# Editing a nanobody against a bacterial HEPN domain protein

The target is a bacterial HEPN domain-containing protein.

Target sequence: MRGNSQSAAIAREWIIKAENDLKNATHTLKMSRGCPTDTVCFHAQQCVEKYLKAFLVVRRIDFPKTHDIERLVSLLPENIWLRLSITEQRLLTTYAAVTRYPGEYDPIPLDEARLSVRLARRVRKEIRDILPKEILSPRRKY

Starting nanobody, numbered sequentially along the chain: EVQLVESGGGVVQPGGSLRLSCVASRINFRGSLMAWYRQTPGNQRDWLATIASSGIKSYADSVKGRFTVSRDNAKNTVYLQMNSLRPEDTALYYCRDDTNDYWGQGTLVTVSS

This is the structural model for those sequences.
């Protein structure tokens, strides 16, 4: 059985990576011209994915290697409710693939990329509200 | 004022088809997930389909393969193509801006012989 300090360290690593994805998406949205909206949506999906994985690690729930947000949400305990509808989960899941398969989807409008970042922030807030506070604090460095 | 106006409802025989339209005004249409719902008397509104401005779509299992959602962003319009209609598809059909929680007034679809 994995100890609490090991699970906490792994969960913090997931959170650090999720925060980097959100920073990337947010910064990229500030581009005045030629904003790569598919890249913004990809990082929004990655932020959501990694926050879900961080929570599953804290709860010691195994999960497969997947980008499928619906699959990860299905692993949450029944008493955990996220404000992320089934259609929002499926939308985010599609964003994991939009940068790999050109031609399958129309270019993503800037307003939709903004929506994807709002979804990521919503999930971020809701998961951070239920994570132990020690998971959310930066590790001390020497 | 935001307005979502559905049209295209009517009476059709089983196996028939209808195309519903929803014209949106005074919303950020390109930033909105647009959706179709339906409601029978005494029941909650059932989600049917959602479409993002990029064309990414999802469907309820009950209508997958029979219904197709689409949108024309230049016309601020979302559509629902309904094929192989059944009596149980009889309902009041609503357009919704899922992003901002705006509802249309609905259009009635009756499927009967």
């Amino acid at each position: 059985m994995r100890g609490n300090s090991q699970s906490a360290a792994i969960a913090r690593e997931w959170i650090i990576k999720a925060e980097n994805d959100l920073k990337n998406a947010t910064h990229t949205l500030k581009m005045s011209r030629g904003c790569p909206t598919d890249t913004v949506c990809f990082h929004a999906q990655q932020c959501v994915e990694k926050y879900l994985k961080a929570f599953l690690v804290v709860r010691r729930i195994d999960f497969p290697k997947t980008h499928d947000i619906e699959r990860l949400v299905s692993l949450l305990p029944e008493n955990i409710w996220l404000r992320l509808s089934i259609t929002e989960q499926r939308l985010l899941t599609t964003y994991a693939a939009v940068t790999r398969y050109p031609g399958e989807y129309d270019p993503i409008p800037l307003d939709e990329a903004r929506l994807s970042v709002r979804l990521a922030r919503r999930v971020r807030k809701e998961i951070r509200d239920i994570l132990p506070k020690e998971i959310l604090s930066p590790r001390r460095k020497y | 004022e935001v307005q979502l106006v559905e049209s295209g409802g009517g009476v059709v025989q089983p196996g028939g088809s209808l195309r519903l339209s929803c014209v949106a005004s005074r919303i950020n249409f390109r930033g909105s997930l647009m959706a179709w719902y339906r409601q029978t008397p005494g029941n909650q509104r059932d989600w049917l389909a959602t479409i993002a401005s990029s064309g990414i779509k999802s469907y309820a299992d009950s209508v997958k393969g029979r219904f197709t959602v689409s949108r024309d962003n230049a016309k601020n319009t979302v559509y629902l193509q309904m094929n192989s209609l059944r009596p149980e598809d009889t309902a009041l059909y609503y357009c919704r801006d899922d992003t901002n929680d705006y509802w249309g007034q609905g259009t009635l679809v009756t499927v009967s012989s």

All structures and outcomes here were predicted by computation, and none was measured in an experiment.

## Trial 1: R30K, G31P, S53D

R30K, G31P and S53D together were strongly disfavored by the calculation, and the binder could no longer be placed reliably. Arg30 and Gly31 in CDR1 had only grazed the target, whereas Ser53 in CDR2 had hydrogen-bonded to target Glu112. Aspartate may repel that glutamate, and proline restricts a loop's backbone, but neither effect was isolated.

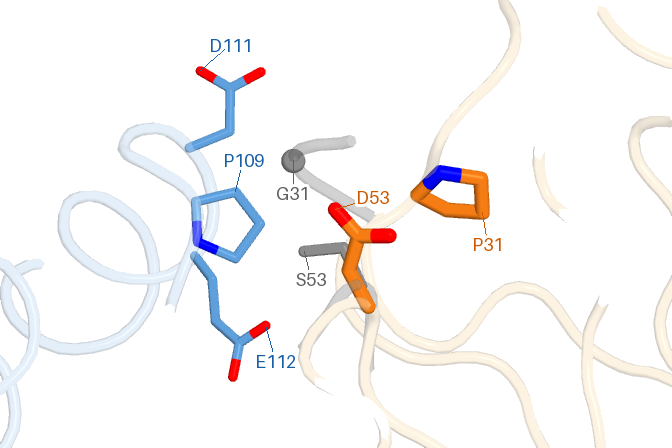
S53D and G31P near target Pro109, Asp111 and Glu112, with old side chains gray, new ones orange and target residues blue. Here and below, any dashes link polar atoms that lie close in one sampled model; the text goes by what most predictions agree on, which may be fewer bonds.

## Trial 2: S32L

With S32L, computed binding went down. Neither serine nor leucine at this CDR1 position held a lasting contact with the target. The neighboring Leu33 lost its packing against target Leu115, suggesting an indirect effect on the loop.

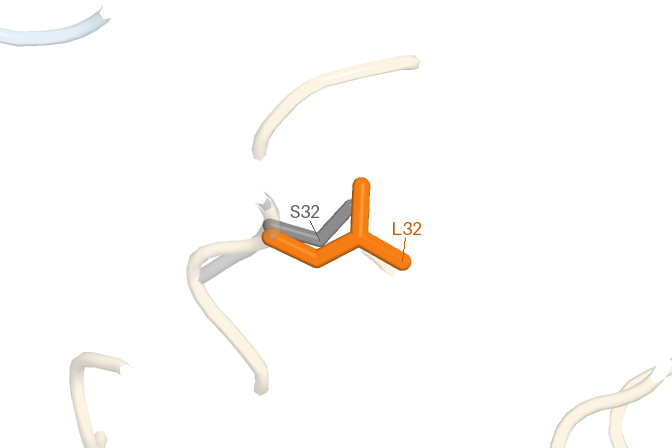
S32L, with no target residue near enough to be drawn.

## Trial 3: L33Y, A52I, S54E

The variant with L33Y, A52I and S54E was predicted to bind far more weakly, with no dependable binding arrangement. Binder Leu33 had rested on target Leu91 and Leu115, Ala52 had brushed Leu91 and Glu112, and Ser54 had hydrogen-bonded to Glu112 while packing on Ile108. Added bulk and a negative charge beside Glu112 were both plausible causes.

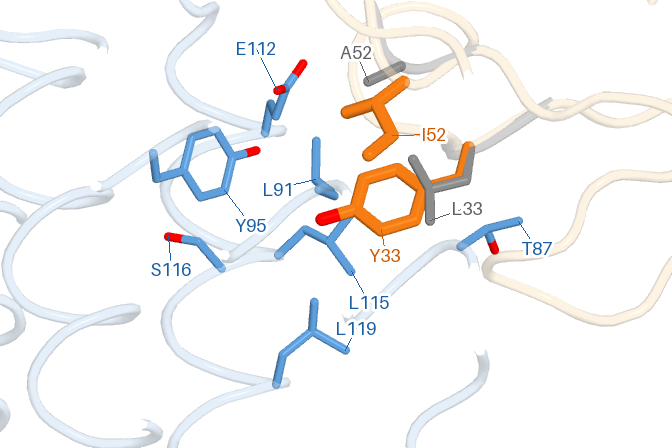
L33Y and A52I laid onto the earlier pose, near target Leu91, Tyr95, Glu112 and Leu115.

## Trial 4: T99P

T99P left computed binding essentially unchanged and was not kept. In CDR3, proline packed against target Leu115, which threonine had only skimmed. Binder Leu33 meanwhile lost Leu115, and it and Trp47 picked up other contacts, so the gains and loss may have balanced.

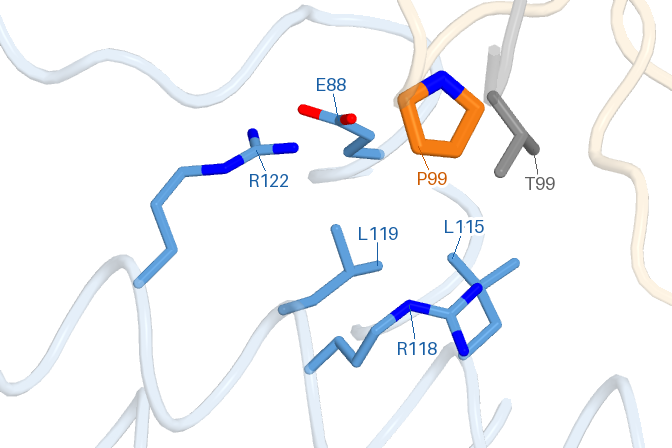
T99P beside target Leu115, Arg118 and Leu119.

## Trial 5: L33I

L33I sent computed binding sharply down, leaving the binder's position uncertain. Isoleucine is as large and hydrophobic as leucine but branches closer to the backbone. The fit against target Leu91 and Leu115 therefore seemed to depend on shape.

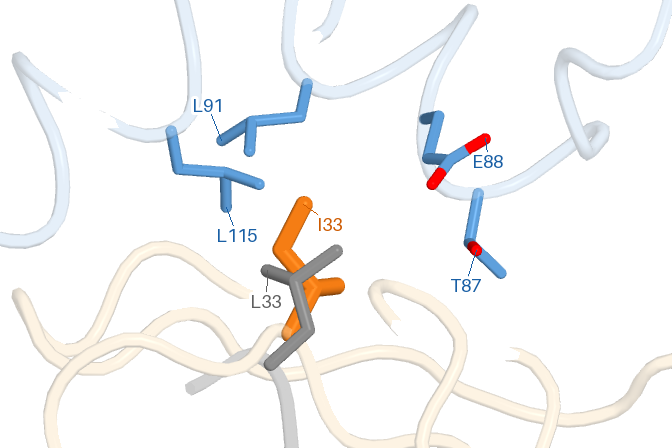
L33I near target Thr87, Glu88, Leu91 and Leu115.

## Trial 6: L33W

The calculation strongly disfavored L33W and produced no trustworthy complex. The large tryptophan ring probably could not occupy leucine's place against target Leu91 and Leu115. As with isoleucine, hydrophobicity alone appeared insufficient.

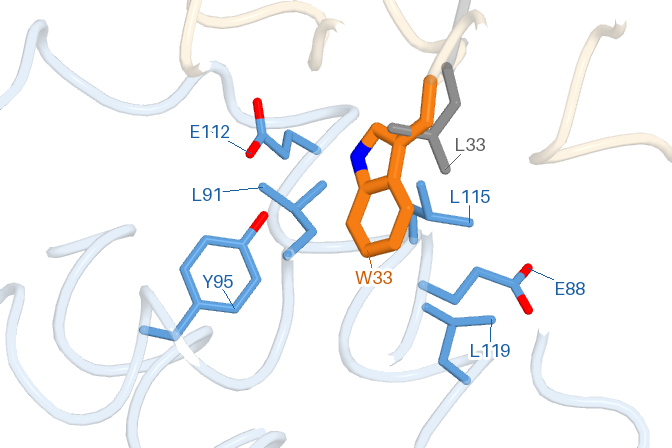
L33W among target Leu91, Tyr95, Leu115 and Leu119.

## Trial 7: G31S, I56L, T99L

G31S, I56L and T99L gave much weaker predicted binding, and the binder shifted on the target. In CDR2, Ile56 had covered target Leu91, Thr94, Tyr95 and Tyr105; leucine gave up Leu91 and reached Val98 and Ile108. Binder Ser31 made no lasting contact, while Leu99 met target Thr87, which binder Trp47 and Thr50 had left. The new arrangement apparently fitted less well, though no single edit could be blamed.

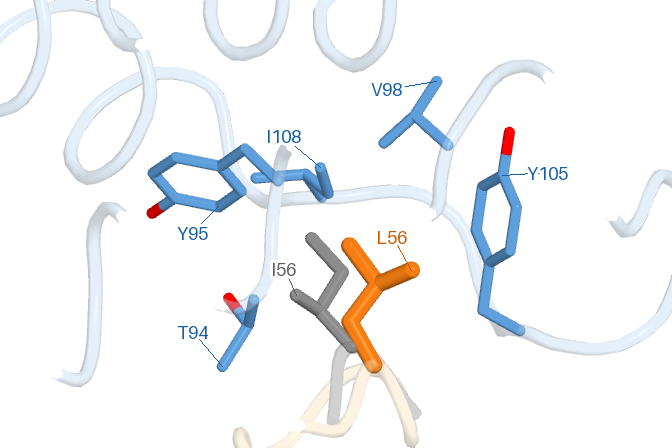
I56L with the old binder laid onto the new pose, near target Thr94, Tyr95, Val98, Tyr105 and Ile108.

## Trial 8: S32L, T50S, G55N

S32L, T50S and G55N, made in the starting nanobody, were favored by the calculation and gave the best design so far. In CDR2, Ser50 kept threonine's packing against target Thr87 and added a hydrogen bond to it. Asn55 bonded to Asp106 in a target loop, where glycine had made no steady contact. Binder Trp47 also bonded to Thr87, while Leu32 stayed off the target. The added polar contacts may explain the gain, but all three edits were carried forward without individual credit.

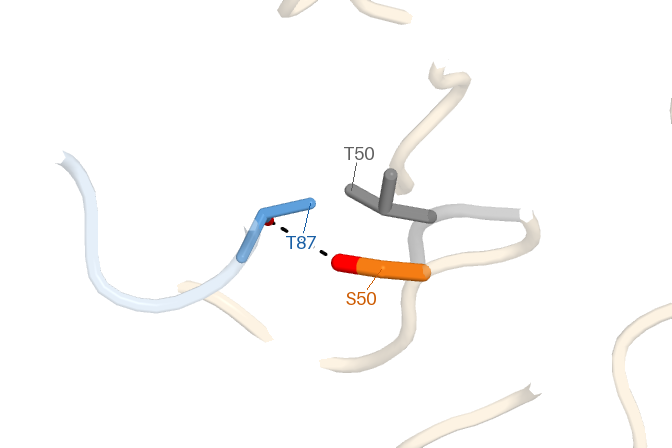
T50S beside target Thr87.

## Trial 9: S58D

S58D was predicted to bind more weakly than the trial 8 design. Aspartate kept this CDR2 position's packing against target Arg90 and added a salt bridge, but binder Trp47 and Ser50 lost their hydrogen bonds to target Thr87. A salt bridge must repay the cost of stripping water from its charges, and this one may have disturbed its surroundings too.

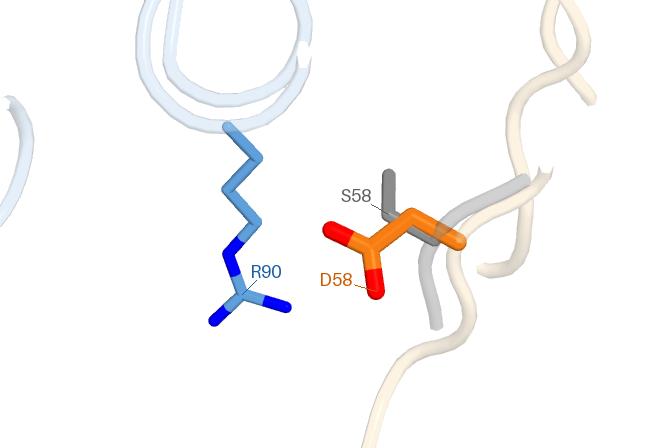
S58D beside target Arg90.

## Trial 10: G31N

Computed binding went up with G31N, which joined the best design so far. Glycine had scarcely reached target Asp111, whereas asparagine packed against it and formed a hydrogen bond. An amide is a natural donor to a carboxylate, and this contact seemingly outweighed the lost bonds from binder Asn28 to Asp111 and from binder Trp47 to Thr87.

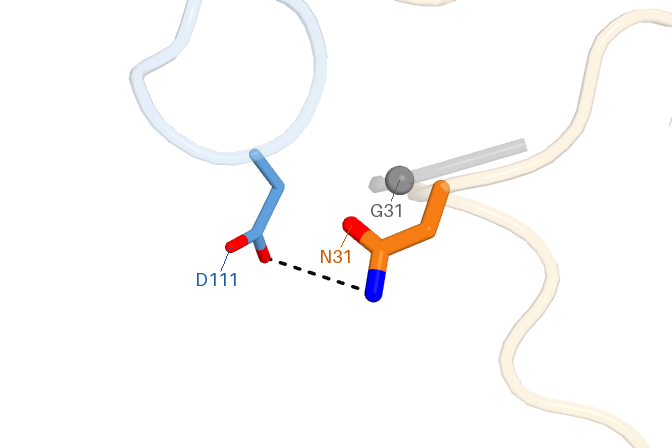
G31N beside target Asp111.

## Trial 11: R96F

R96F was predicted to bind more tightly and was carried forward. In CDR3, arginine had lightly touched target Ser85, and phenylalanine made no persistent contact. Binder Asp98 lost a hydrogen bond to target Thr87 and came near the like-charged Glu88. These contacts did not explain the improvement.

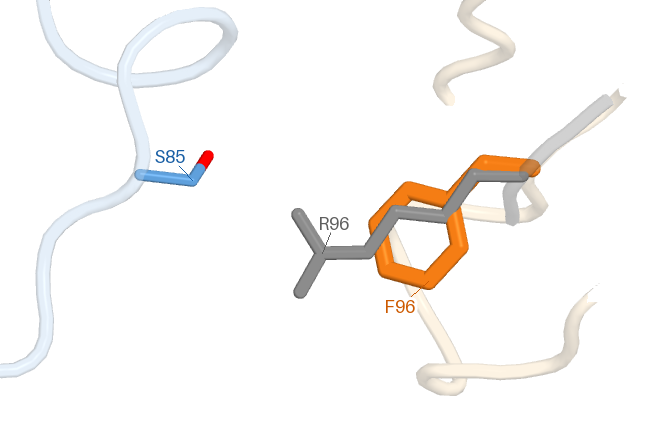
R96F near target Ser85.

## Trial 12: N31S, L32S, S50T

N31S, L32S and S50T lowered computed binding relative to the trial 11 design. Binder Ser31 and Thr50 still packed against target Asp111 and Thr87, respectively, but the hydrogen bonds from both positions were gone. Position 32 again lacked steady contact. The missing bonds offered a plausible, though unseparated, explanation.

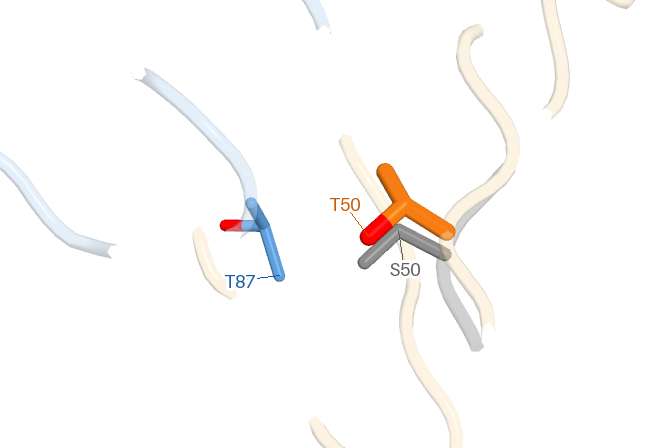
S50T beside target Thr87.

## Trial 13: I56D

With I56D, predicted binding fell steeply and no reliable placement emerged. Isoleucine had lain against target Leu91, Thr94 and Tyr95. Aspartate probably both removed that nonpolar packing and put a charge on a surface unable to compensate it.

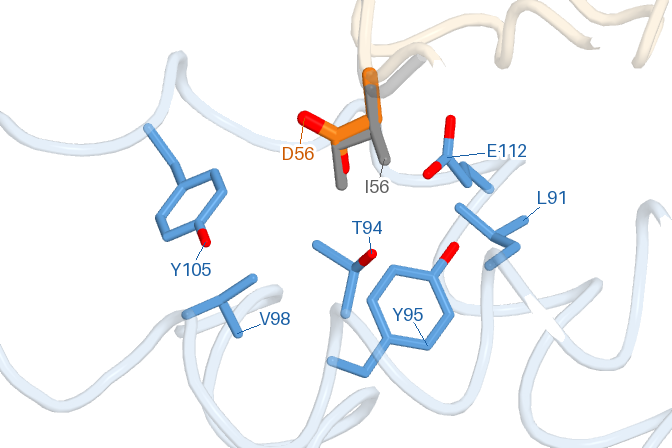
I56D laid onto the earlier pose, near target Leu91, Thr94 and Tyr95.

## Trial 14: S50T

S50T alone was strongly disfavored by the calculation. Threonine retained both the packing and the hydrogen bond with target Thr87, and binder Asp98 gained packing against target Glu88. The contacts did not account for so large a drop, which exceeded that of trial 12 with the same edit. Still, the comparison showed a predicted preference for serine in this design.

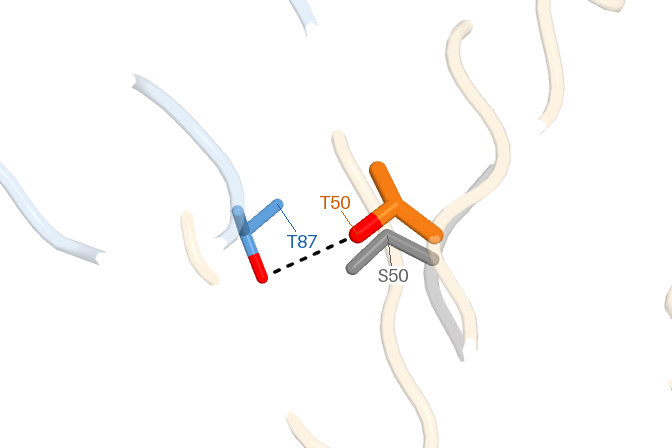
The single edit S50T next to target Thr87.

## Trial 15: S53E, I56L, S58F

The combination of S53E, I56L and S58F was predicted to bind much more weakly, and the binder moved. Glu53 lost serine's hydrogen bonds to target Glu112 and merely grazed Arg90. Leu56 left target Leu91, Thr94 and Tyr95, and Phe58 left Arg90, both settling on Tyr105. Repulsion from Glu112 may have contributed, although I56L had also been present in the shifted complex of trial 7.

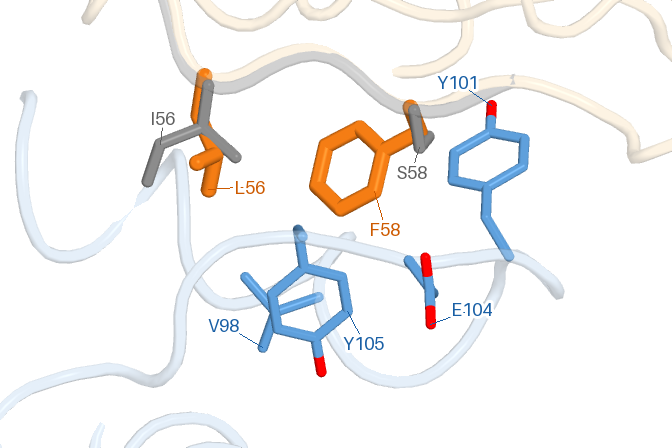
I56L and S58F with the old binder laid onto the new pose, near target Val98, Tyr101, Glu104 and Tyr105.

## Trial 16: S53N, I56V, S58H

Computed binding declined with S53N, I56V and S58H. Asn53 gained packing on target Pro109 but kept only the backbone hydrogen bond to Glu112, and the shorter Val56 lost target Tyr95. His58 added hydrogen bonds to target Thr94 and the backbone of Arg90, which apparently did not make up for those losses.

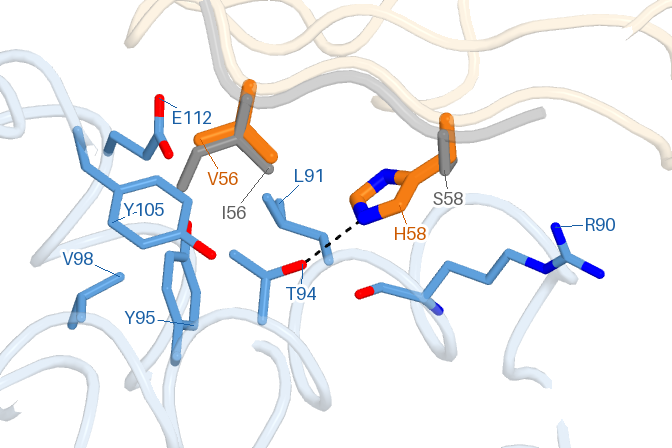
I56V and S58H near target Arg90, Leu91, Thr94 and Tyr95.

## Trial 17: A52D

The calculation heavily disfavored A52D and could not settle on a binding arrangement. In CDR2, alanine's methyl group had packed against target Leu91. Aspartate would put a larger, charged group against that leucine and close to target Glu112.

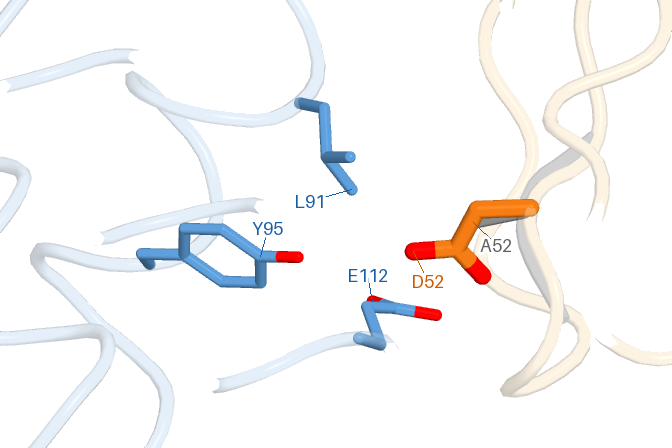
A52D laid onto the earlier pose, near target Leu91, Tyr95 and Glu112.

## Trial 18: A52L

A52L was predicted to bind far more weakly, again without a dependable placement. Leucine is chemically suited to target Leu91, so limited room was the likelier problem. That reading also fitted the aspartate and isoleucine variants at this position.

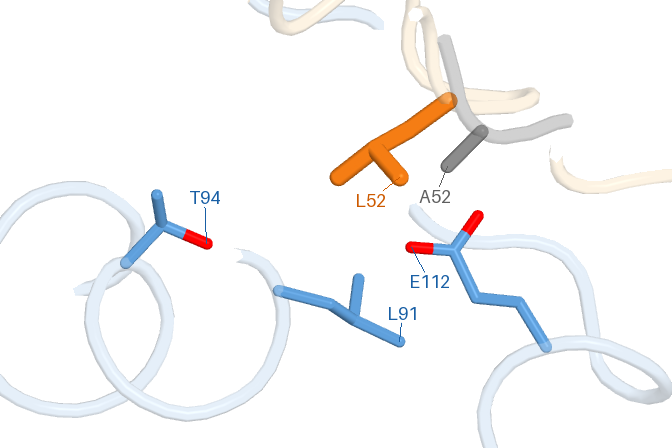
A52L near target Leu91, Thr94 and Glu112.

## The final design

The best design overall came from trial 11 and carried G31N, S32L, T50S, G55N and R96F. It was predicted to bind far more tightly than the starting nanobody, with a confidently modelled interface.

Final sequence: EVQLVESGGGVVQPGGSLRLSCVASRINFRNLLMAWYRQTPGNQRDWLASIASSNIKSYADSVKGRFTVSRDNAKNTVYLQMNSLRPEDTALYYCFDDTNDYWGQGTLVTVSS

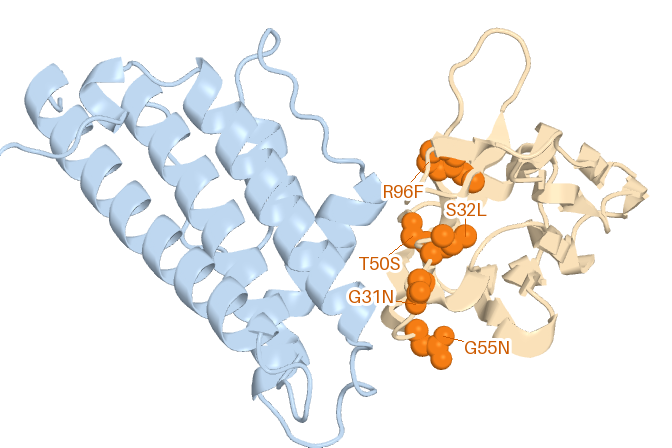
The whole final complex, with the target pale blue, the binder pale orange and side chains that differ from the start as orange spheres.

## What this target wants from a binder

The predictions favored closely fitted nonpolar side chains around the target's helical Leu91. These were binder Leu33, which also reached Leu115, the small Ala52, and Ile56, which also covered Thr94 and Tyr95.

Around that patch they favored neutral hydrogen-bonding side chains: binder Asn31 for target Asp111, Ser50 for Thr87, and Ser53 and Ser54 for Glu112. Binder Trp47, Ser58 and the backbone of Tyr59 met target Arg90. Phe96 was favored for reasons the contacts did not reveal. Leu32 and Asn55 were never shown to help individually, and the bond from Asn55 to target Asp106 was not among the final contacts.

The calculations argued against extra bulk at binder position 52, a different shape at 33, threonine at 50, and aspartate at 52, 56 or 58. Acidic residues at 53 or 54, facing target Glu112, appeared only in disfavored combinations. A new contact, even a salt bridge, did not by itself mean tighter predicted binding.